Designing a minibinder against a probable chorismate pyruvate-lyase

A loop methionine offers a greasy foothold among the charged and polar side chains of this site. The target is a probable chorismate pyruvate-lyase from Gammaproteobacteria, and the binder is a helical protein of 90 residues. All structures and binding outcomes here are computational predictions, with no experimental measurement behind them.

Target sequence: MKKINKFLSKEPAWRPVEEWSPDELPPSVKDWLSESGSLTRRIKNNFAGEFGVQLQEQGHGQALPDDAKQLMIGPQGEAFIREVVLTVAGNPVVFARTTVPNASLQTLDKLTKLGNIPLGEVIFSYPDLQRPHLQVAKILIQDLSEHTAKMLGGDEHVWARRNTYKIEGCLFLVSEFFLPIMFEA

Starting binder: GYEEMLEYYQELLAELQEAFDATDDPRQKRILRRRIQYVINIIQVLEYMLWLIENADDMSPSEFERDMQEAEEALQELIQMLEDHIEKNA

Folding the sequences together gives this model.
Amino acid sequence: MKKINKFLSKEPAWRPVEEWSPDELPPSVKDWLSESGSLTRRIKNNFAGEFGVQLQEQGHGQALPDDAKQLMIGPQGEAFIREVVLTVAGNPVVFARTTVPNASLQTLDKLTKLGNIPLGEVIFSYPDLQRPHLQVAKILIQDLSEHTAKMLGGDEHVWARRNTYKIEGCLFLVSEFFLPIMFEA
Amino acid sequence: GYEEMLEYYQELLAELQEAFDATDDPRQKRILRRRIQYVINIIQVLEYMLWLIENADDMSPSEFERDMQEAEEALQELIQMLEDHIEKNA
Repeated sequence: MKKINKFLSKEPAWRPVEEWSPDELPPSVKDWLSESGSLTRRIKNNFAGEFGVQLQEQGHGQALPDDAKQLMIGPQGEAFIREVVLTVAGNPVVFARTTVPNASLQTLDKLTKLGNIPLGEVIFSYPDLQRPHLQVAKILIQDLSEHTAKMLGGDEHVWARRNTYKIEGCLFLVSEFFLPIMFEA
Repeated sequence: GYEEMLEYYQELLAELQEAFDATDDPRQKRILRRRIQYVINIIQVLEYMLWLIENADDMSPSEFERDMQEAEEALQELIQMLEDHIEKNA
């Protein structure tokens, strides 16, 4: 099975959050995906156990085609990519991917130096942070990487959000893939 | 057209880079850095718009119109941010 990153074999079908009906997107899930503040703080407040960030990959790459379109950088756009797994008590709860166009790296250079630091600790410190778009996708098991699909087992799906952020006129994306355990509480 | 706008902002970028390199004043460098970033973003959106025009035959008409409208709105916003920054620091 071809994969496009450590979590996905196919790009998510992103739709604006407001276009999802309650029959499609359960309100409890929508409440999590619509978190306007720090996801890290919300996870810490809702789960017992030590919160952690495990860096999976960070560096020069290319935006996924639909991400490049959202960022207005063309389908072959070069970008800084950061992929992490958020954990609670060592257990994965969220896979996150940050995409920063190369042209914006001088302005957004703090995002390239995060390592294991939670993204929210840095981006919410910018006084001009804007979030013009929030999109949601339902990721079916066949659209996950083989490794992730085996980890979750059959018949599961993953809810995901893609935030388009703007700082000093520079767009960047944060996509977060919520593992089913996030919604079992 | 968009090609003429692209040439204008490319020339402006070169001028801003020269001014940035010529000054040792940290306040002036900060002002110029912000303007340079806005102009880089403007250029990027203009290049994207020209790519859309060149590839319009590979898109549905509604898809092309939506993407061009979104890009034009982003372009207008970036130009306004640059103009506001120039006025604020005049």

On the binder's second helix, Gln37 hydrogen-bonds to target Thr107 and the Ala103 backbone, while Gln44, Tyr48 and Trp51 rest on target Ile73, Met72 and Pro75, respectively. The third helix lies against target Met72 and Gly169 and forms salt bridges with Lys69 and Lys166. Each step applies one or more swaps to the working design, the best so far, and only swaps that improve it are kept.

Q44D ranks lower than the starting design. Binder Asp44 still touches target Ile73, as the glutamine does. The likely cost is a negative charge beside a hydrophobic side chain, which new contacts elsewhere do not offset.

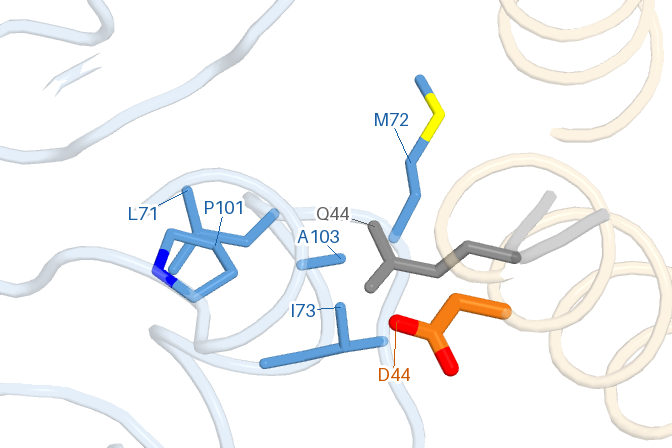
Q44D near target Met72, Ile73 and Ala103, with the old side chain gray, the new one orange and target residues blue. Each close-up shows one of several predicted models, with close polar atoms joined by dashes; some don't hold up in repeat predictions, and the text doesn't count them.

I40L+W51Y scores about level and is set aside. On the second helix, Leu40 only grazes target Ala103, where isoleucine sits more closely, and Tyr51 takes over the tryptophan's contact with target Pro75. Gains nearby, including a hydrogen bond from binder Asn41 to target Ser104, may balance the looser fit.

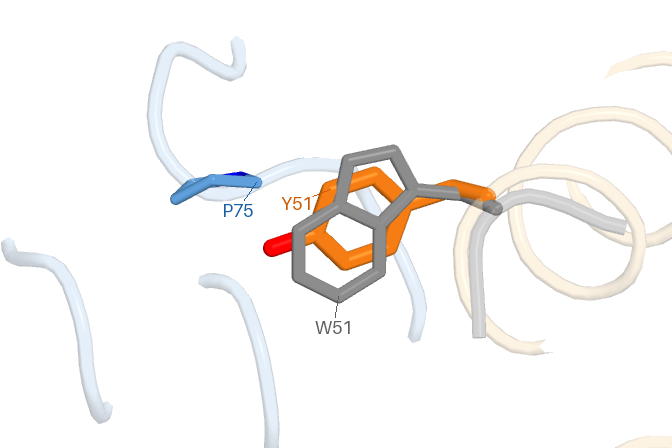
W51Y beside target Pro75.

V45F+M81H scores below the working design. Phe45, on the second helix, reaches target Met72, which valine hardly meets, but His81, on the third, gives up most of the methionine's contact with target Gly169. That loss may outweigh the gain, though neither swap is tested alone.

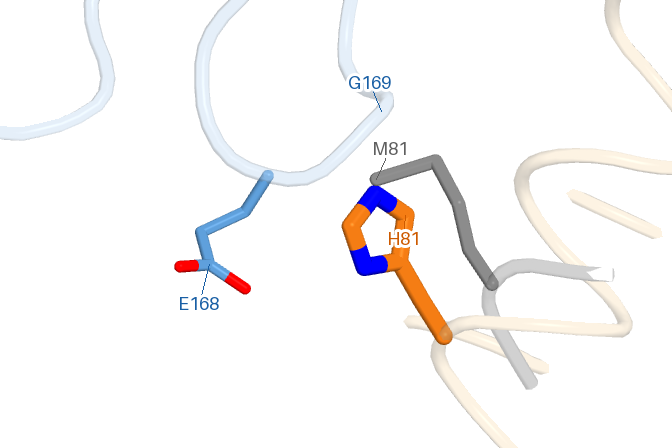
M81H beside target Glu168 and Gly169.

With Q37K+Y48I, the design ranks far lower. No reliable bound arrangement emerges, so the new contacts are unknown. The pair replaces both the amide that bonds to target Ala103 and Thr107 and the ring that covers Met72, and either change could be responsible.

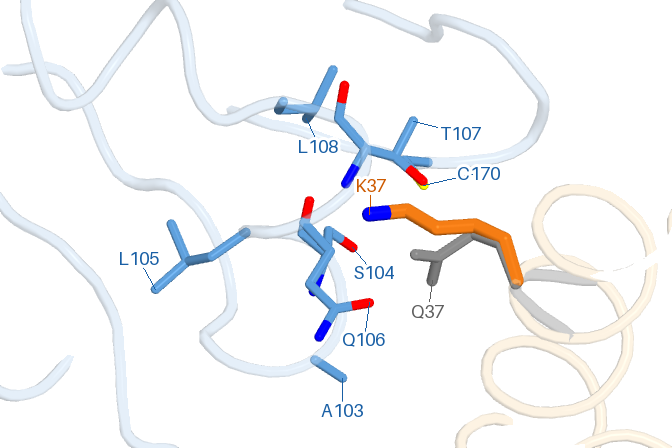
Q37K, overlaid on the earlier design's pose, near target Ala103, Thr107 and Cys170.

E3S+W51F leaves the ranking about the same and is not kept. Binder position 3, on the first helix, has no lasting target contact either way. Phe51 rests on target Pro75 as tryptophan does, suggesting that a smaller aromatic face is enough for the proline ring.

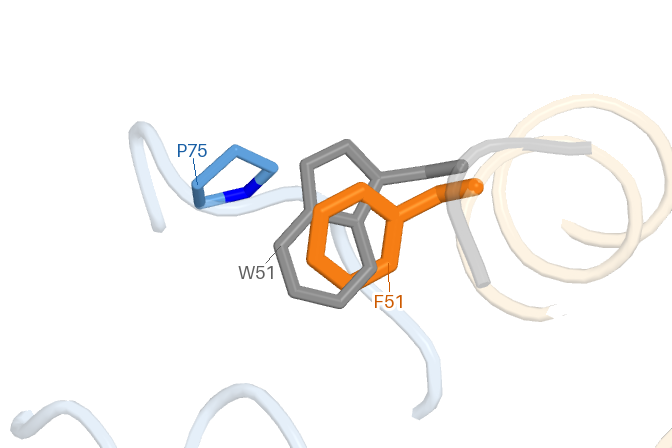
W51F beside target Pro75.

I40W+Y48V scores far below the working design, and the binder cannot be placed with confidence. Tryptophan may crowd target Ala103 where isoleucine fits, or valine may be too short to replace tyrosine against target Met72. Without contacts to inspect, both remain guesses.

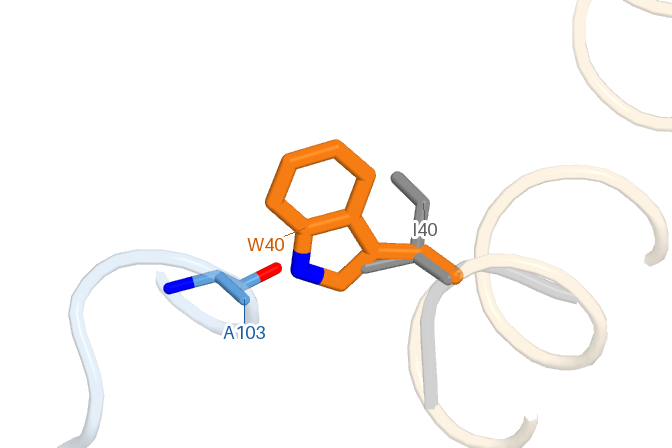
I40W, overlaid on the earlier design's pose, beside target Ala103.

D67S ranks about even, so the starting design stays. Serine removes the salt bridge from this third-helix position to target Lys69. The bridge seems to add little, perhaps because binder Glu63 also pairs with that lysine in the starting design.

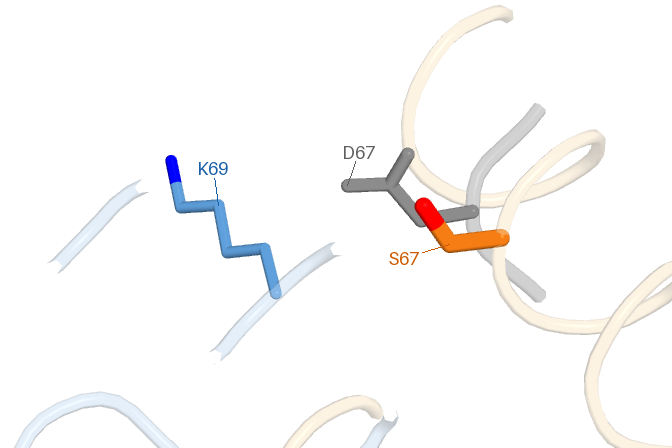
D67S beside target Lys69.

R34Q ranks higher and becomes the working design. Binder Arg34, on the second helix, forms a salt bridge with target Glu168, whereas glutamine only brushes it. The contacts do not explain the gain, but they show that an attractive-looking charge pair can be dispensable.

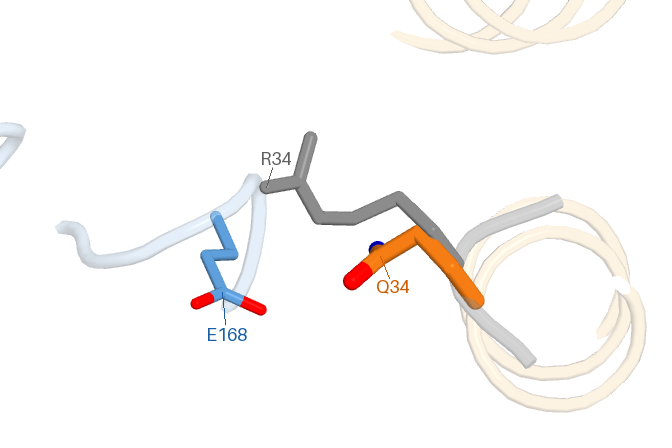
R34Q beside target Glu168.

A74R scores above the working design and is carried forward with R34Q. Alanine at this third-helix position touches only target Met72. Arginine keeps that contact, extends to target Leu171 and hydrogen-bonds to the Gly169 backbone. It probably suits the spot because its long hydrocarbon stem can lie along hydrophobic residues while its polar tip finds a backbone carbonyl.

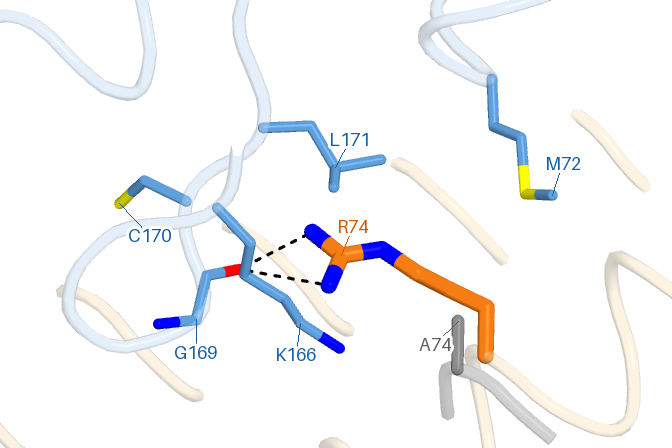
A74R among target Met72, Gly169 and Leu171.

Y48R ranks far lower. Binder Tyr48 covers target Met72, but arginine leaves it and merely skims Lys69, a like charge. Binder Gln44 and Trp51 also lose their hold on target Ile73 and Pro75. The ring appears to seat this whole stretch of helix, which would also fit the earlier pairs containing Y48I and Y48V.

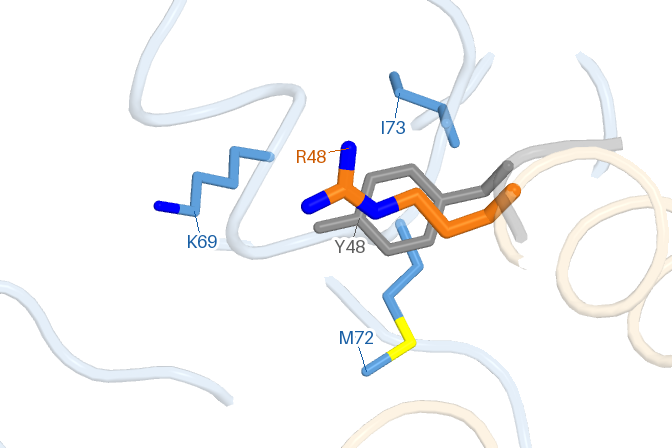
Y48R near target Lys69, Met72 and Ile73.

Y8F scores much like the working design and is not adopted. Neither ring at this first-helix position stays in touch with the target, so the hydroxyl has no evident role at the interface.

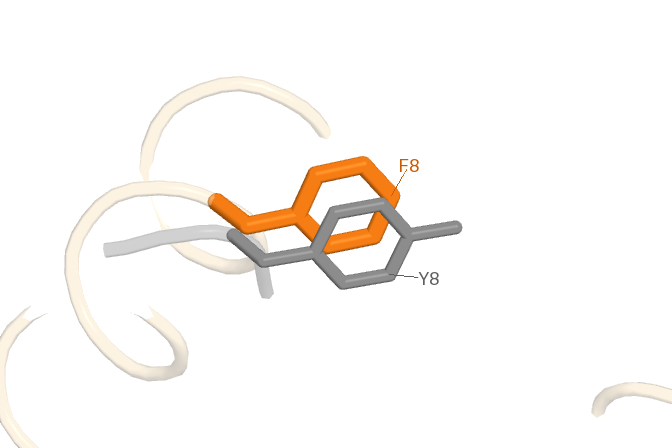
Y8F, with no target residue close enough to draw.

R74S puts the design far below the working one. Serine still meets target Met72 but loses the arginine's reach to Leu171 and its bond to the Gly169 backbone. Binder Arg33 also comes away from target Gln106. Touching Met72 alone seems a poor substitute for the long side chain.

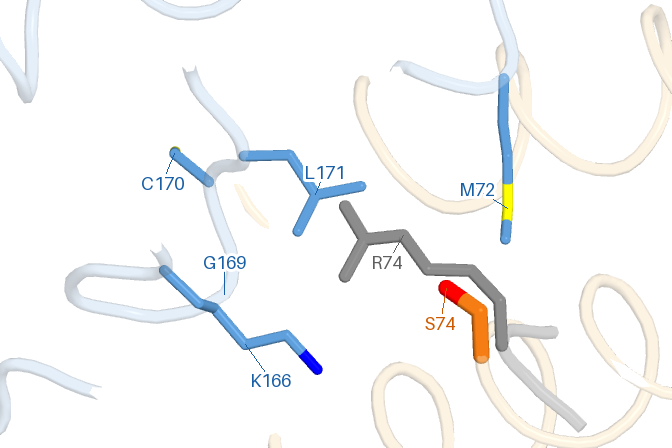
R74S among target Met72, Gly169 and Leu171.

M49I makes no real difference to the ranking, and methionine stays. Although it follows binder Tyr48 on the second helix, position 49 has no persistent target contact with either side chain.

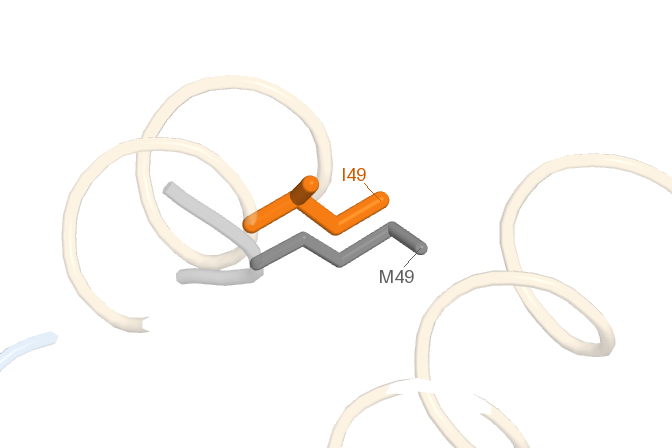
M49I, with no target residue near enough to show.

Q37K+D67V ranks far lower. Lys37 leans on target Gln106 and Thr107 without the glutamine's hydrogen bonds or its contact with Cys170, and Val67 drops the bridge to target Lys69. Binder Asn41 also loses its bond to the target Gly169 backbone. Since D67S sheds the same bridge harmlessly, Q37K is the likelier cause, though valine may carry its own cost in a helix.

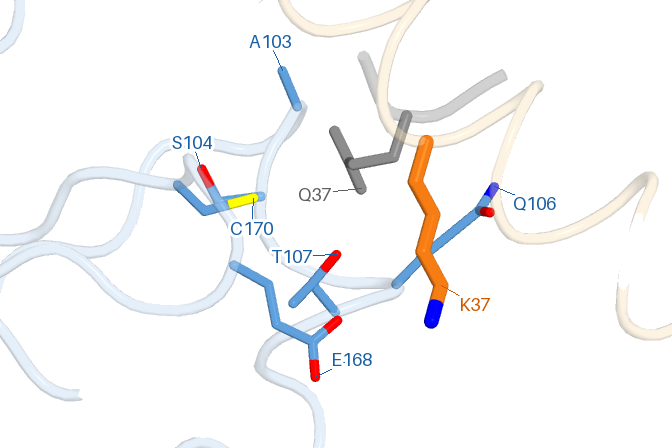
Q37K near target Ala103, Gln106 and Thr107.

Y38K+W51Y scores above the working design, and both second-helix swaps are kept. Tyr38 only grazes target Glu168, and Lys38 has no stable contact, while Tyr51 preserves the ring contact with target Pro75. Binder Arg33 and Asn41 lose their contacts with target Gln106 and Gly169, so the interface offers no clear explanation. Longer-range attraction between Lys38 and target Glu168 is possible, but neither swap is isolated.

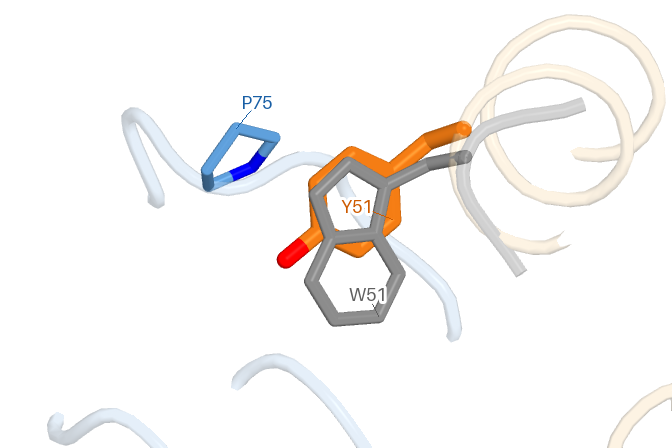
W51Y beside target Pro75.

With R30K+R74Q, the design ranks far lower. Binder position 30, on the second helix, has no steady partner before or after. Gln74 keeps the contact with target Met72 and the bond to Gly169, and adds a bond to Lys166, but misses Leu171. Binder Gln37 also slips off target Cys170. This suggests that arginine's reach or charge matters beyond hydrogen bonding, although R30K cannot be ruled out.

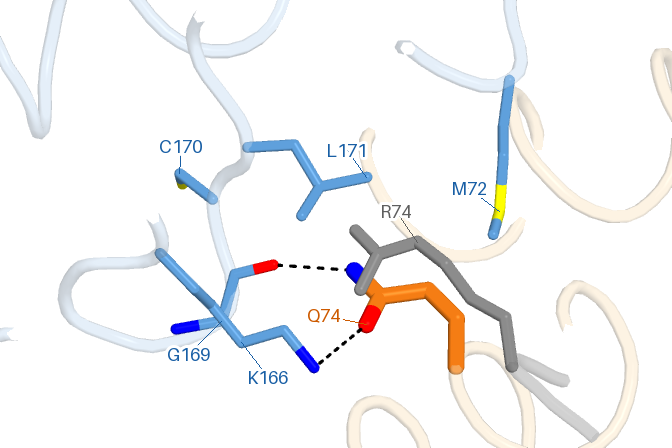
R74Q among target Met72, Lys166, Gly169 and Leu171.

Q37L+D67E scores far below the working design. Leucine's side chain cannot hydrogen-bond, and it rests on target Gln106 in place of Ala103, Thr107 and Cys170. Glu67 retains the bridge to target Lys69, so the lost amide at binder position 37 is the more plausible cause.

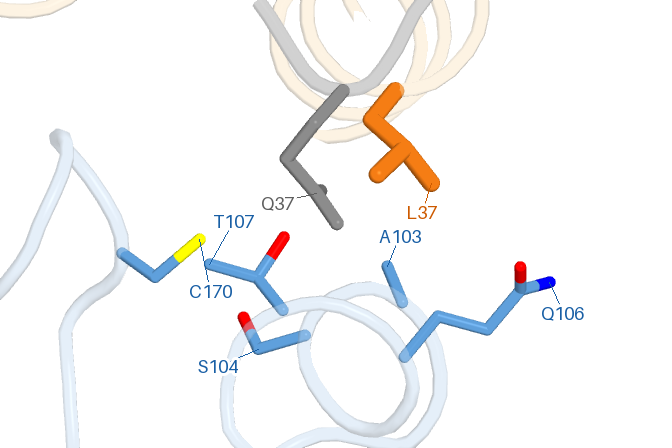
Q37L near target Ala103, Gln106, Thr107 and Cys170.

The best design overall carries R34Q+Y38K+W51Y+A74R. It ranks far higher than the start, and its interface is predicted with confidence.

Final binder: GYEEMLEYYQELLAELQEAFDATDDPRQKRILRQRIQKVINIIQVLEYMLYLIENADDMSPSEFERDMQEAEERLQELIQMLEDHIEKNA

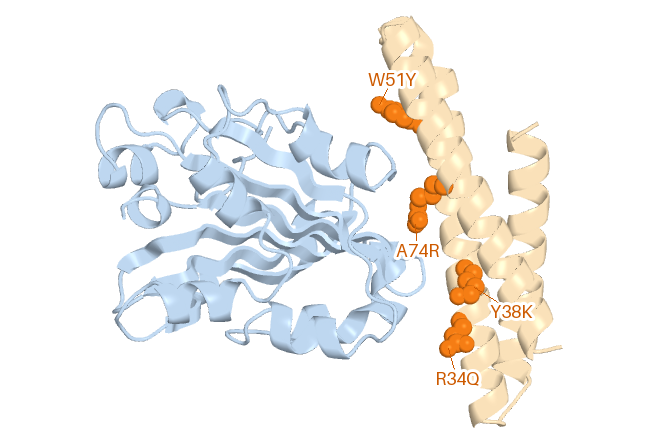
The final complex, with the target pale blue, the binder pale orange and side chains that differ from the start as orange spheres.

The predictions favor a binder that meets target Met72 with both Tyr48 and Arg74, the arginine continuing to target Leu171 and the Gly169 backbone. They also favor glutamine at binder position 37, bonded to target Ala103 and Thr107, although that evidence comes from paired swaps. An aromatic ring at position 51 covers target Pro75, with tryptophan, phenylalanine and tyrosine all tolerated. Binder Gln44, Glu77 and Met81 fill out the interface against target Ile73, Lys166 and Gly169. The salt bridge from position 67 appears optional, and glutamine is preferred to arginine at 34. The swaps to avoid are aspartate at 44, arginine at 48 and a short side chain at 74, and probably any that remove the ring at 48 or the amide at 37.